# Tuning an antibody against a fungal KH domain

The target is the KH domain of K homology domain-containing protein 4 from the fungus Mycosarcoma maydis. The site is a helical face, together with the neighbouring strand and loops, and it mixes hydrophobic and charged side chains.

Target sequence: FEVRFQIELANEHREFISGKKNGKVNKVMKQCGVRIKFETFNDYNFLIDVSGNDRNGVLQGLGLLQEELP

The binder is an antibody Fv, with these starting heavy and light chains: VH: EVQLVQSGAEVKKPGESLKISCKGSGYGLTFVPMGWVRQMPGKGLEWMGDILMVFNIINYSEKFKVQVTISADKSISTAYLQWSSLKASDTAMYYCARNMLLEETGVPVGIAYWGQGTLVTVSS VL: DIVMTQTPLSLSVTPGQPASISCRSSQSLVAYNGDNTLHWYLQKPGQSPQLLIYKASTRASGVPDRFSGSGSGTDFTLKISRVEAEDVGVYYCSQNIFLSETFGQGTKVEIK

Folding the sequences together gives this model.
Amino acid sequence: FEVRFQIELANEHREFISGKKNGKVNKVMKQCGVRIKFETFNDYNFLIDVSGNDRNGVLQGLGLLQEELP
Amino acid sequence: EVQLVQSGAEVKKPGESLKISCKGSGYGLTFVPMGWVRQMPGKGLEWMGDILMVFNIINYSEKFKVQVTISADKSISTAYLQWSSLKASDTAMYYCARNMLLEETGVPVGIAYWGQGTLVTVSS
Amino acid sequence: DIVMTQTPLSLSVTPGQPASISCRSSQSLVAYNGDNTLHWYLQKPGQSPQLLIYKASTRASGVPDRFSGSGSGTDFTLKISRVEAEDVGVYYCSQNIFLSETFGQGTKVEIK
Repeated sequence: FEVRFQIELANEHREFISGKKNGKVNKVMKQCGVRIKFETFNDYNFLIDVSGNDRNGVLQGLGLLQEELP
Repeated sequence: EVQLVQSGAEVKKPGESLKISCKGSGYGLTFVPMGWVRQMPGKGLEWMGDILMVFNIINYSEKFKVQVTISADKSISTAYLQWSSLKASDTAMYYCARNMLLEETGVPVGIAYWGQGTLVTVSS
Repeated sequence: DIVMTQTPLSLSVTPGQPASISCRSSQSLVAYNGDNTLHWYLQKPGQSPQLLIYKASTRASGVPDRFSGSGSGTDFTLKISRVEAEDVGVYYCSQNIFLSETFGQGTKVEIK
């Protein structure tokens, strides 16, 4: 992939962003043509790796994920 | 109404530091990039870099990556452009620039909003 | 970086006559969804730039219909069907398909 962002967020947001059984994340990946991967980082934060072929898909994916944040 | 208001003009000497600001209002700055564009006297537009404030993701033009620092304070919707040591060749107009979000899709497109510009003059 | 090349760099037009500006990119600007990530700006004398056309062919809000954009992939054109005095300035194309954005060199449009 040509475009990759890695984002660090507080652990309490993980289920809220991923949705039930990763349903929200899977929908975003399909809609925007991006890959989204969650990684355990430490006791406080986790990492989201968002990658895609172009800027529009990745930024759209980030925007949709941001809408799920409180 | 969307507004981008930049800090005032600066007259500086080589070797001095400088931090200029761009305050946005009328919308959230969280997921759309806020960028910086340089225009040297009599020259065209040069994209310097941008920041996605909500995620603190900064992208630099390769030309400017080691010359400037882009930062933000999202609590006051303000982006910054900073030099540690100015050169005479930094004399230029500097615009802040915000992409537009397409309704329904959330996709950022062209730069719909521009600040008024900050003129930086660096001379002995 | 993607290179954006504008032609001509300067254009002198009789009022009421058409104008055409070309923009060429060094690689395709087609995004995953088929959109062209190519945009046009006008900088009038003494002013900040303003968005005219986004995604190659869509006029920004408030832009008169005498401005039109066309093209796809690597070759794009901005047309002004009837140039008016208020259209004087420098026109820039830009791309934002990847992380970095780049502008063309600019095309100065003058009334003769």

Nothing here has been measured: both the structures and the outcomes are computer predictions. Numbering is sequential along each chain. Antibody residues are labelled heavy or light, and unlabelled residues belong to the target. Each mutant is built on and compared with the current lead, initially the starting design, and its mutations are kept only if it does better.

1. With light A31L, the modelled interface deteriorates. The alanine, in CDR-L1, rests against target N56. Leucine may be too bulky there, but the mutant cannot be placed reliably on the target, so crowding is only a guess.

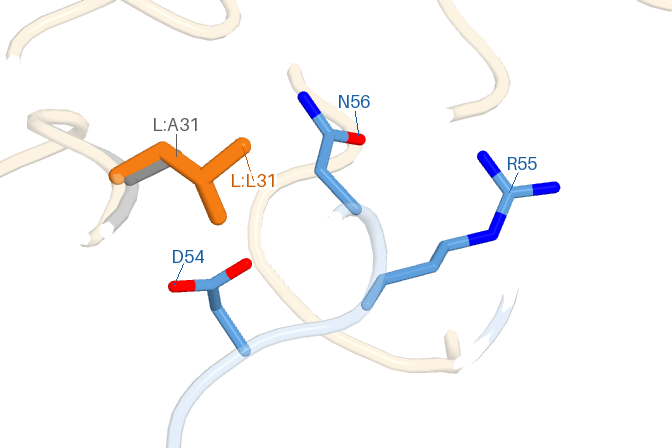
Light A31L overlaid on the earlier pose near target D54, R55 and N56, with the old side chain gray, the new one orange and target residues blue. Dashes in these pictures mark polar contacts in a single prediction; the text goes by what most predictions agree on, which may be fewer bonds.

2. Heavy I57L and light F98N together make the modelled interface deteriorate. In the current lead, heavy I57 touches F5 on the target's strand, while light F98 covers E2, V3 and D54. The mutant's binding geometry is uncertain, and neither mutation can be blamed separately.

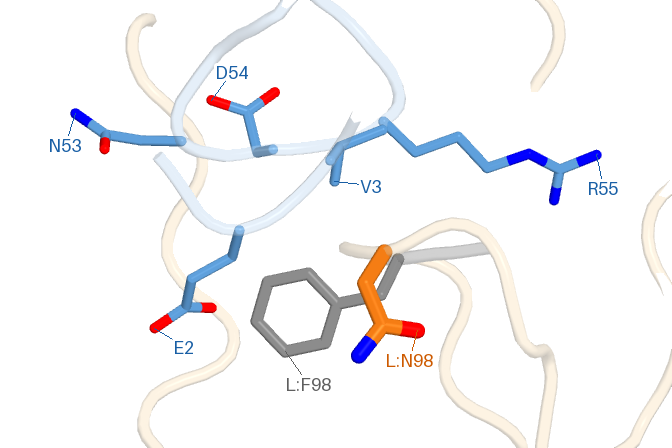
Light F98N beside target E2, V3 and D54.

3. Heavy I57S leaves the modelled interface about level. Replacing a hydrophobic neighbour of target F5 with a small polar residue might be expected to cost something, so the isoleucine may contribute little in this design. There is no dependable structure to show what the serine does, and the isoleucine stays.

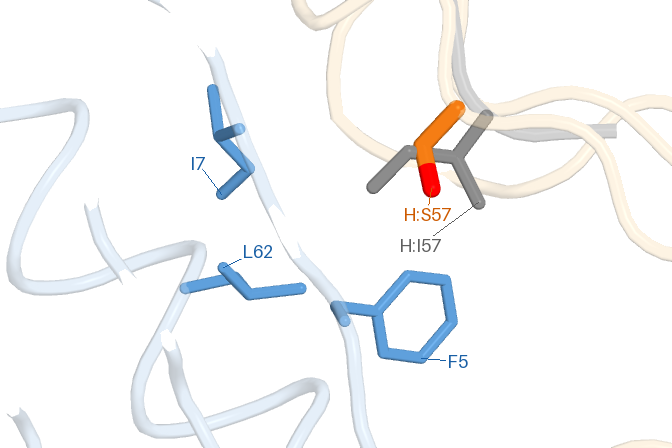
Heavy I57S near target F5, I7 and L62.

4. Heavy F31V improves the modelled interface greatly. The phenylalanine in CDR-H1 lies against G63 and Q66 on the target helix; valine keeps both and adds L62. Elsewhere, heavy L52 picks up L59, heavy F55 reaches Q66 and light A31 meets D54. A glycine leaves a helix surface open to close approach, and a compact hydrophobic side chain plausibly lets the antibody settle against it more snugly. This mutant becomes the current lead.

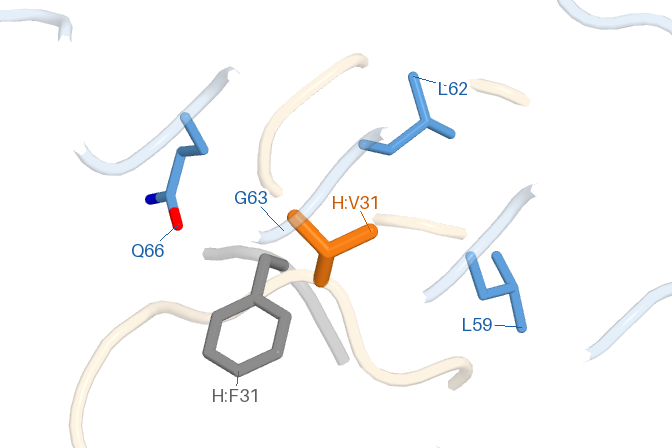
Heavy F31V against target L59, L62, G63 and Q66.

5. The modelled interface deteriorates with light F98S. The CDR-L3 ring spans target E2, V3 and D54, whereas serine touches only F1. Heavy P108 and light N96 gain hydrogen bonds to N56, but heavy L29 loses its backbone hydrogen bond to Q66, and CDR-L1 gives up contacts with D54 and N56. The gains apparently fall short of the losses, and the mutation is set aside.

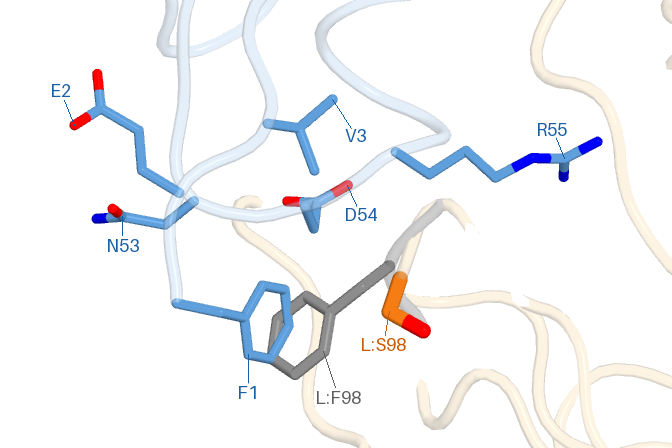
Light F98S among target F1, E2, V3 and D54.

6. Heavy L52W causes the modelled interface to deteriorate sharply. The CDR-H2 leucine sits against target F5 and L59, and tryptophan retains both while extending to L62. However, heavy V107 loses touch with N56 and Q60, and light A31 with D54. The large ring may prop the partners apart, buying local contact at the expense of other loops.

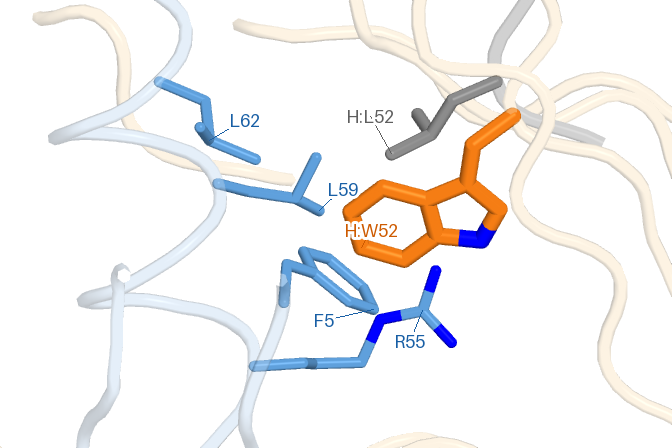
Heavy L52W next to target F5, L59 and L62.

7. When heavy V54L is paired with heavy V107E, the modelled interface deteriorates. Heavy L54 touches Q66 just as the valine does. In CDR-H3, heavy E107 forms a hydrogen bond to N56 but drops the valine's contact with Q60, and heavy F55 also slips off L62. A negative charge may be unwelcome near target D54, although this pair does not separate the two effects.

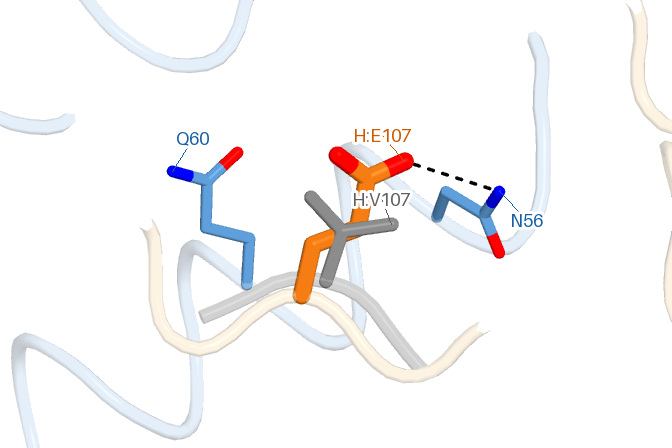
Heavy V107E beside target N56 and Q60.

8. Light Y32V makes little difference to the modelled interface. The tyrosine lies across target C32, D54, N56 and G57 and hydrogen-bonds to Q60. Valine retains only the backbone hydrogen bond to D54. The contacts do not explain why so much can go at so little cost, though the backbone bond may be the part that matters. The current lead keeps its tyrosine.

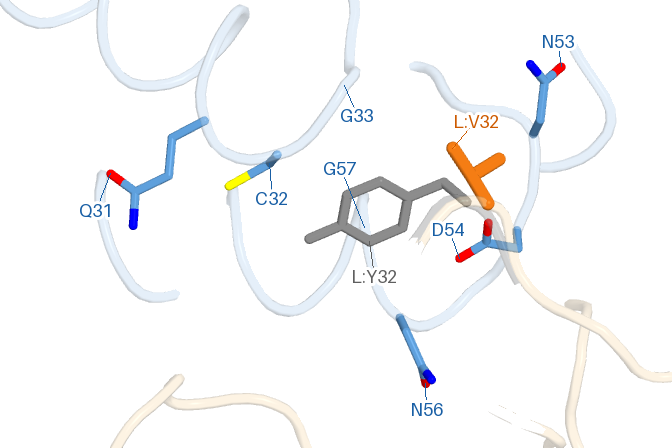
Light Y32V near target C32, D54, N56 and G57.

9. With heavy F55M, the modelled interface deteriorates severely. This CDR-H2 phenylalanine bridges I7 on the target's strand and L62 and Q66 on its helix. Methionine is also hydrophobic, but it is flexible and lacks a flat face, so the ring's shape probably matters. The prediction is too uncertain to say where the methionine goes.

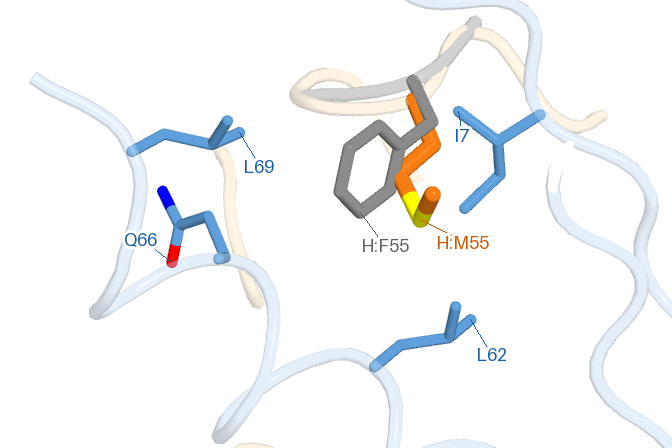
Heavy F55M overlaid on the earlier pose, with target I7, L62 and Q66.

10. Heavy V31E brings a steep deterioration in the modelled interface. The valine nestles against target L62, G63 and Q66, while the mutant has no trustworthy placement. A likely reason is that glutamate is both longer and charged, and would have to shed water to occupy a close, largely nonpolar spot.

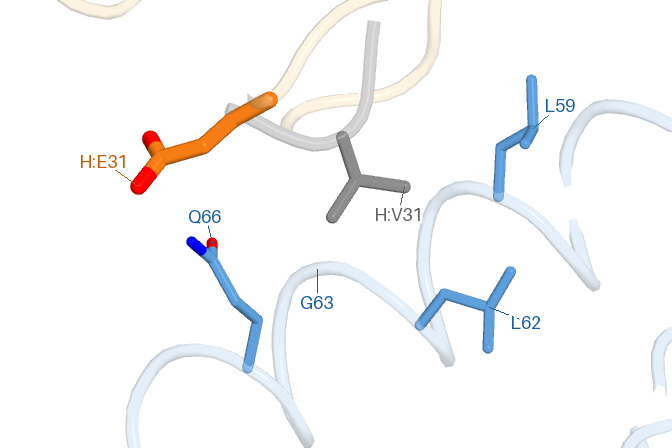
Heavy V31E superimposed on the earlier pose, with target L62, G63 and Q66.

11. Combining heavy V31L with heavy F55M makes the modelled interface deteriorate badly. Both original residues touch target L62 and Q66, and their replacements cannot be located with confidence. The methionine is already very costly alone, so this says little about the leucine except that it offers no rescue.

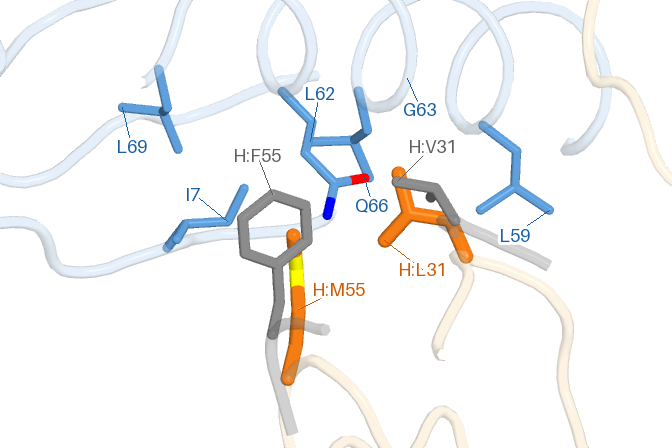
Heavy V31L and heavy F55M around target I7, L62, G63 and Q66.

12. After heavy V54N, the modelled interface deteriorates. Asparagine preserves the valine's contact with target Q66 and adds a hydrogen bond to it, so the contacts alone do not account for the result. Perhaps the new bond fails to repay the cost of pulling two amides away from water.

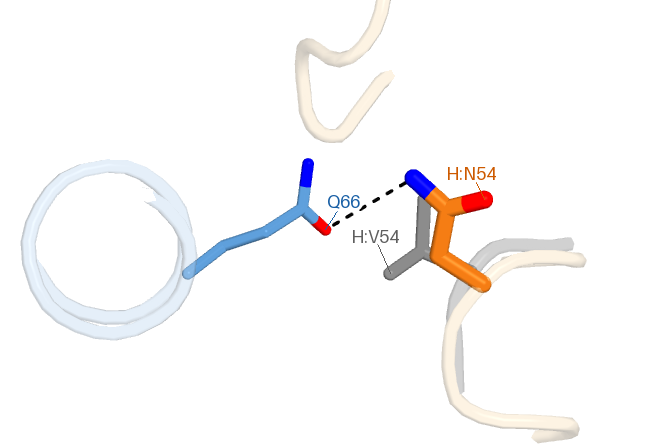
Heavy V54N beside target Q66.

13. Light A31H comes with light L99V, and the modelled interface deteriorates greatly. In the current lead, light A31 touches D54, and light L99 lies on V3 and F5. Histidine could crowd the first site, and valine could fall short of the second. With two mutations and no reliable structure, either or both may be responsible.

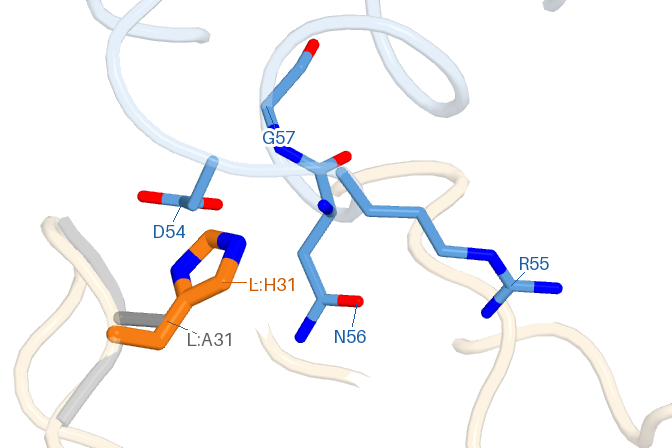
Light A31H overlaid on the earlier pose, near target D54, R55 and N56.

14. Heavy V107R together with light F98S improves the modelled interface. Arginine keeps the valine's contacts with target N56 and Q60 and adds a salt bridge to D54. Light S98 again trades E2, V3 and D54 for F1. Nearby, light N96 gains a backbone hydrogen bond to N56, while light Y32 loses its own to D54, so that bond appears dispensable here. Since the serine alone is unfavourable in mutant 5, the arginine makes the difference, at least in this pairing. Its long stem probably preserves packing while its positive tip reaches the aspartate. Both mutations pass into the current lead.

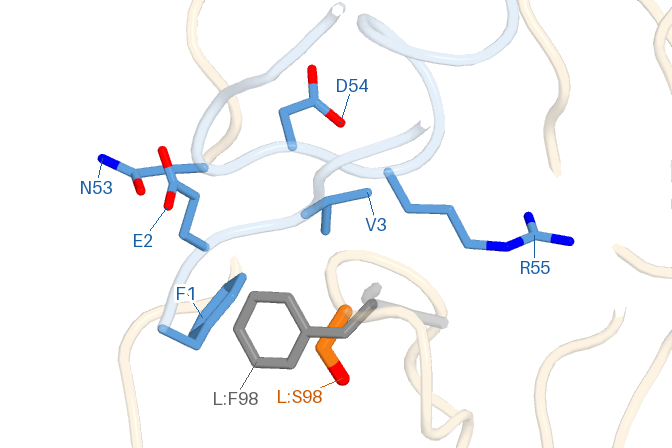
Light F98S with target F1, E2, V3 and D54.

15. The modelled interface holds steady with heavy R107K and light I97V. Lysine reproduces the salt bridge to target D54 and the contacts with N56 and Q60. Light V97 no longer touches D54, but keeps F1 and the backbone-to-backbone hydrogen bond with R55. These conservative swaps seem to preserve what matters, and the current lead stands.

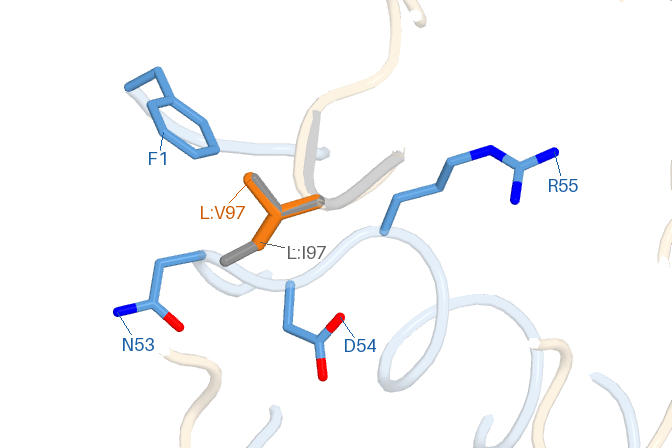
Light I97V near target F1, D54 and R55.

16. Heavy T105V plus heavy G106K leaves the modelled interface essentially unchanged. Heavy V105 keeps the threonine's backbone hydrogen bond to target Q60. Where the glycine only grazes Q60, lysine reaches L64 and forms a salt bridge with E67. An ion pair at the edge of the site may be worth little, or the two mutations may offset each other. Neither is kept.

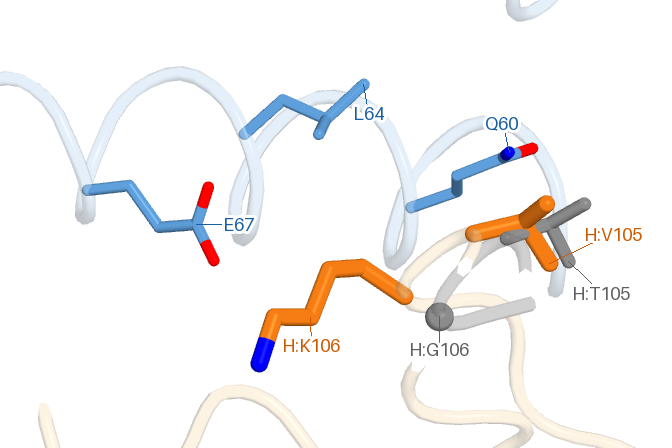
Heavy G106K and heavy T105V beside target Q60, L64 and E67.

The best design overall is mutant 14, which carries heavy F31V, heavy V107R and light F98S. Its modelled interface is greatly improved over the start, and is predicted with moderate confidence.

Final sequences: VH: EVQLVQSGAEVKKPGESLKISCKGSGYGLTVVPMGWVRQMPGKGLEWMGDILMVFNIINYSEKFKVQVTISADKSISTAYLQWSSLKASDTAMYYCARNMLLEETGRPVGIAYWGQGTLVTVSS VL: DIVMTQTPLSLSVTPGQPASISCRSSQSLVAYNGDNTLHWYLQKPGQSPQLLIYKASTRASGVPDRFSGSGSGTDFTLKISRVEAEDVGVYYCSQNISLSETFGQGTKVEIK

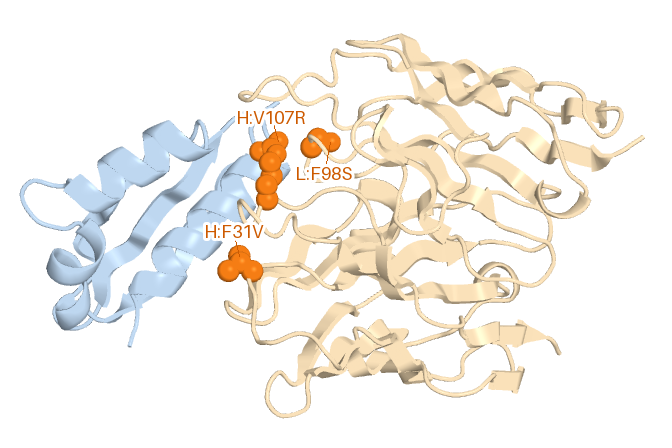
The whole final complex, with the target pale blue, the binder pale orange and the side chains that differ from the start as orange spheres.

On this target, the predictions favor a close hydrophobic fit along the helix and strand. That means a compact valine at heavy 31 against L62, G63 and Q66, an aromatic ring at heavy 55 over I7, and leucine rather than tryptophan at heavy 52 beside F5. On the polar side, they favor a long, positive side chain at heavy 107 to pair with D54, with arginine and lysine both serving alongside light S98. Target R55 is held by salt bridges from heavy D50 and light E101, although no mutant tests them.

The predictions argue most strongly against glutamate or phenylalanine at heavy 31, tryptophan at heavy 52 and methionine at heavy 55. They also disfavor leucine in place of the small light A31, asparagine at heavy 54, and serine at light 98 on its own. An extra contact or hydrogen bond is no guarantee of a better modelled interface, so judge each side chain by how the neighbouring loops fit around it too.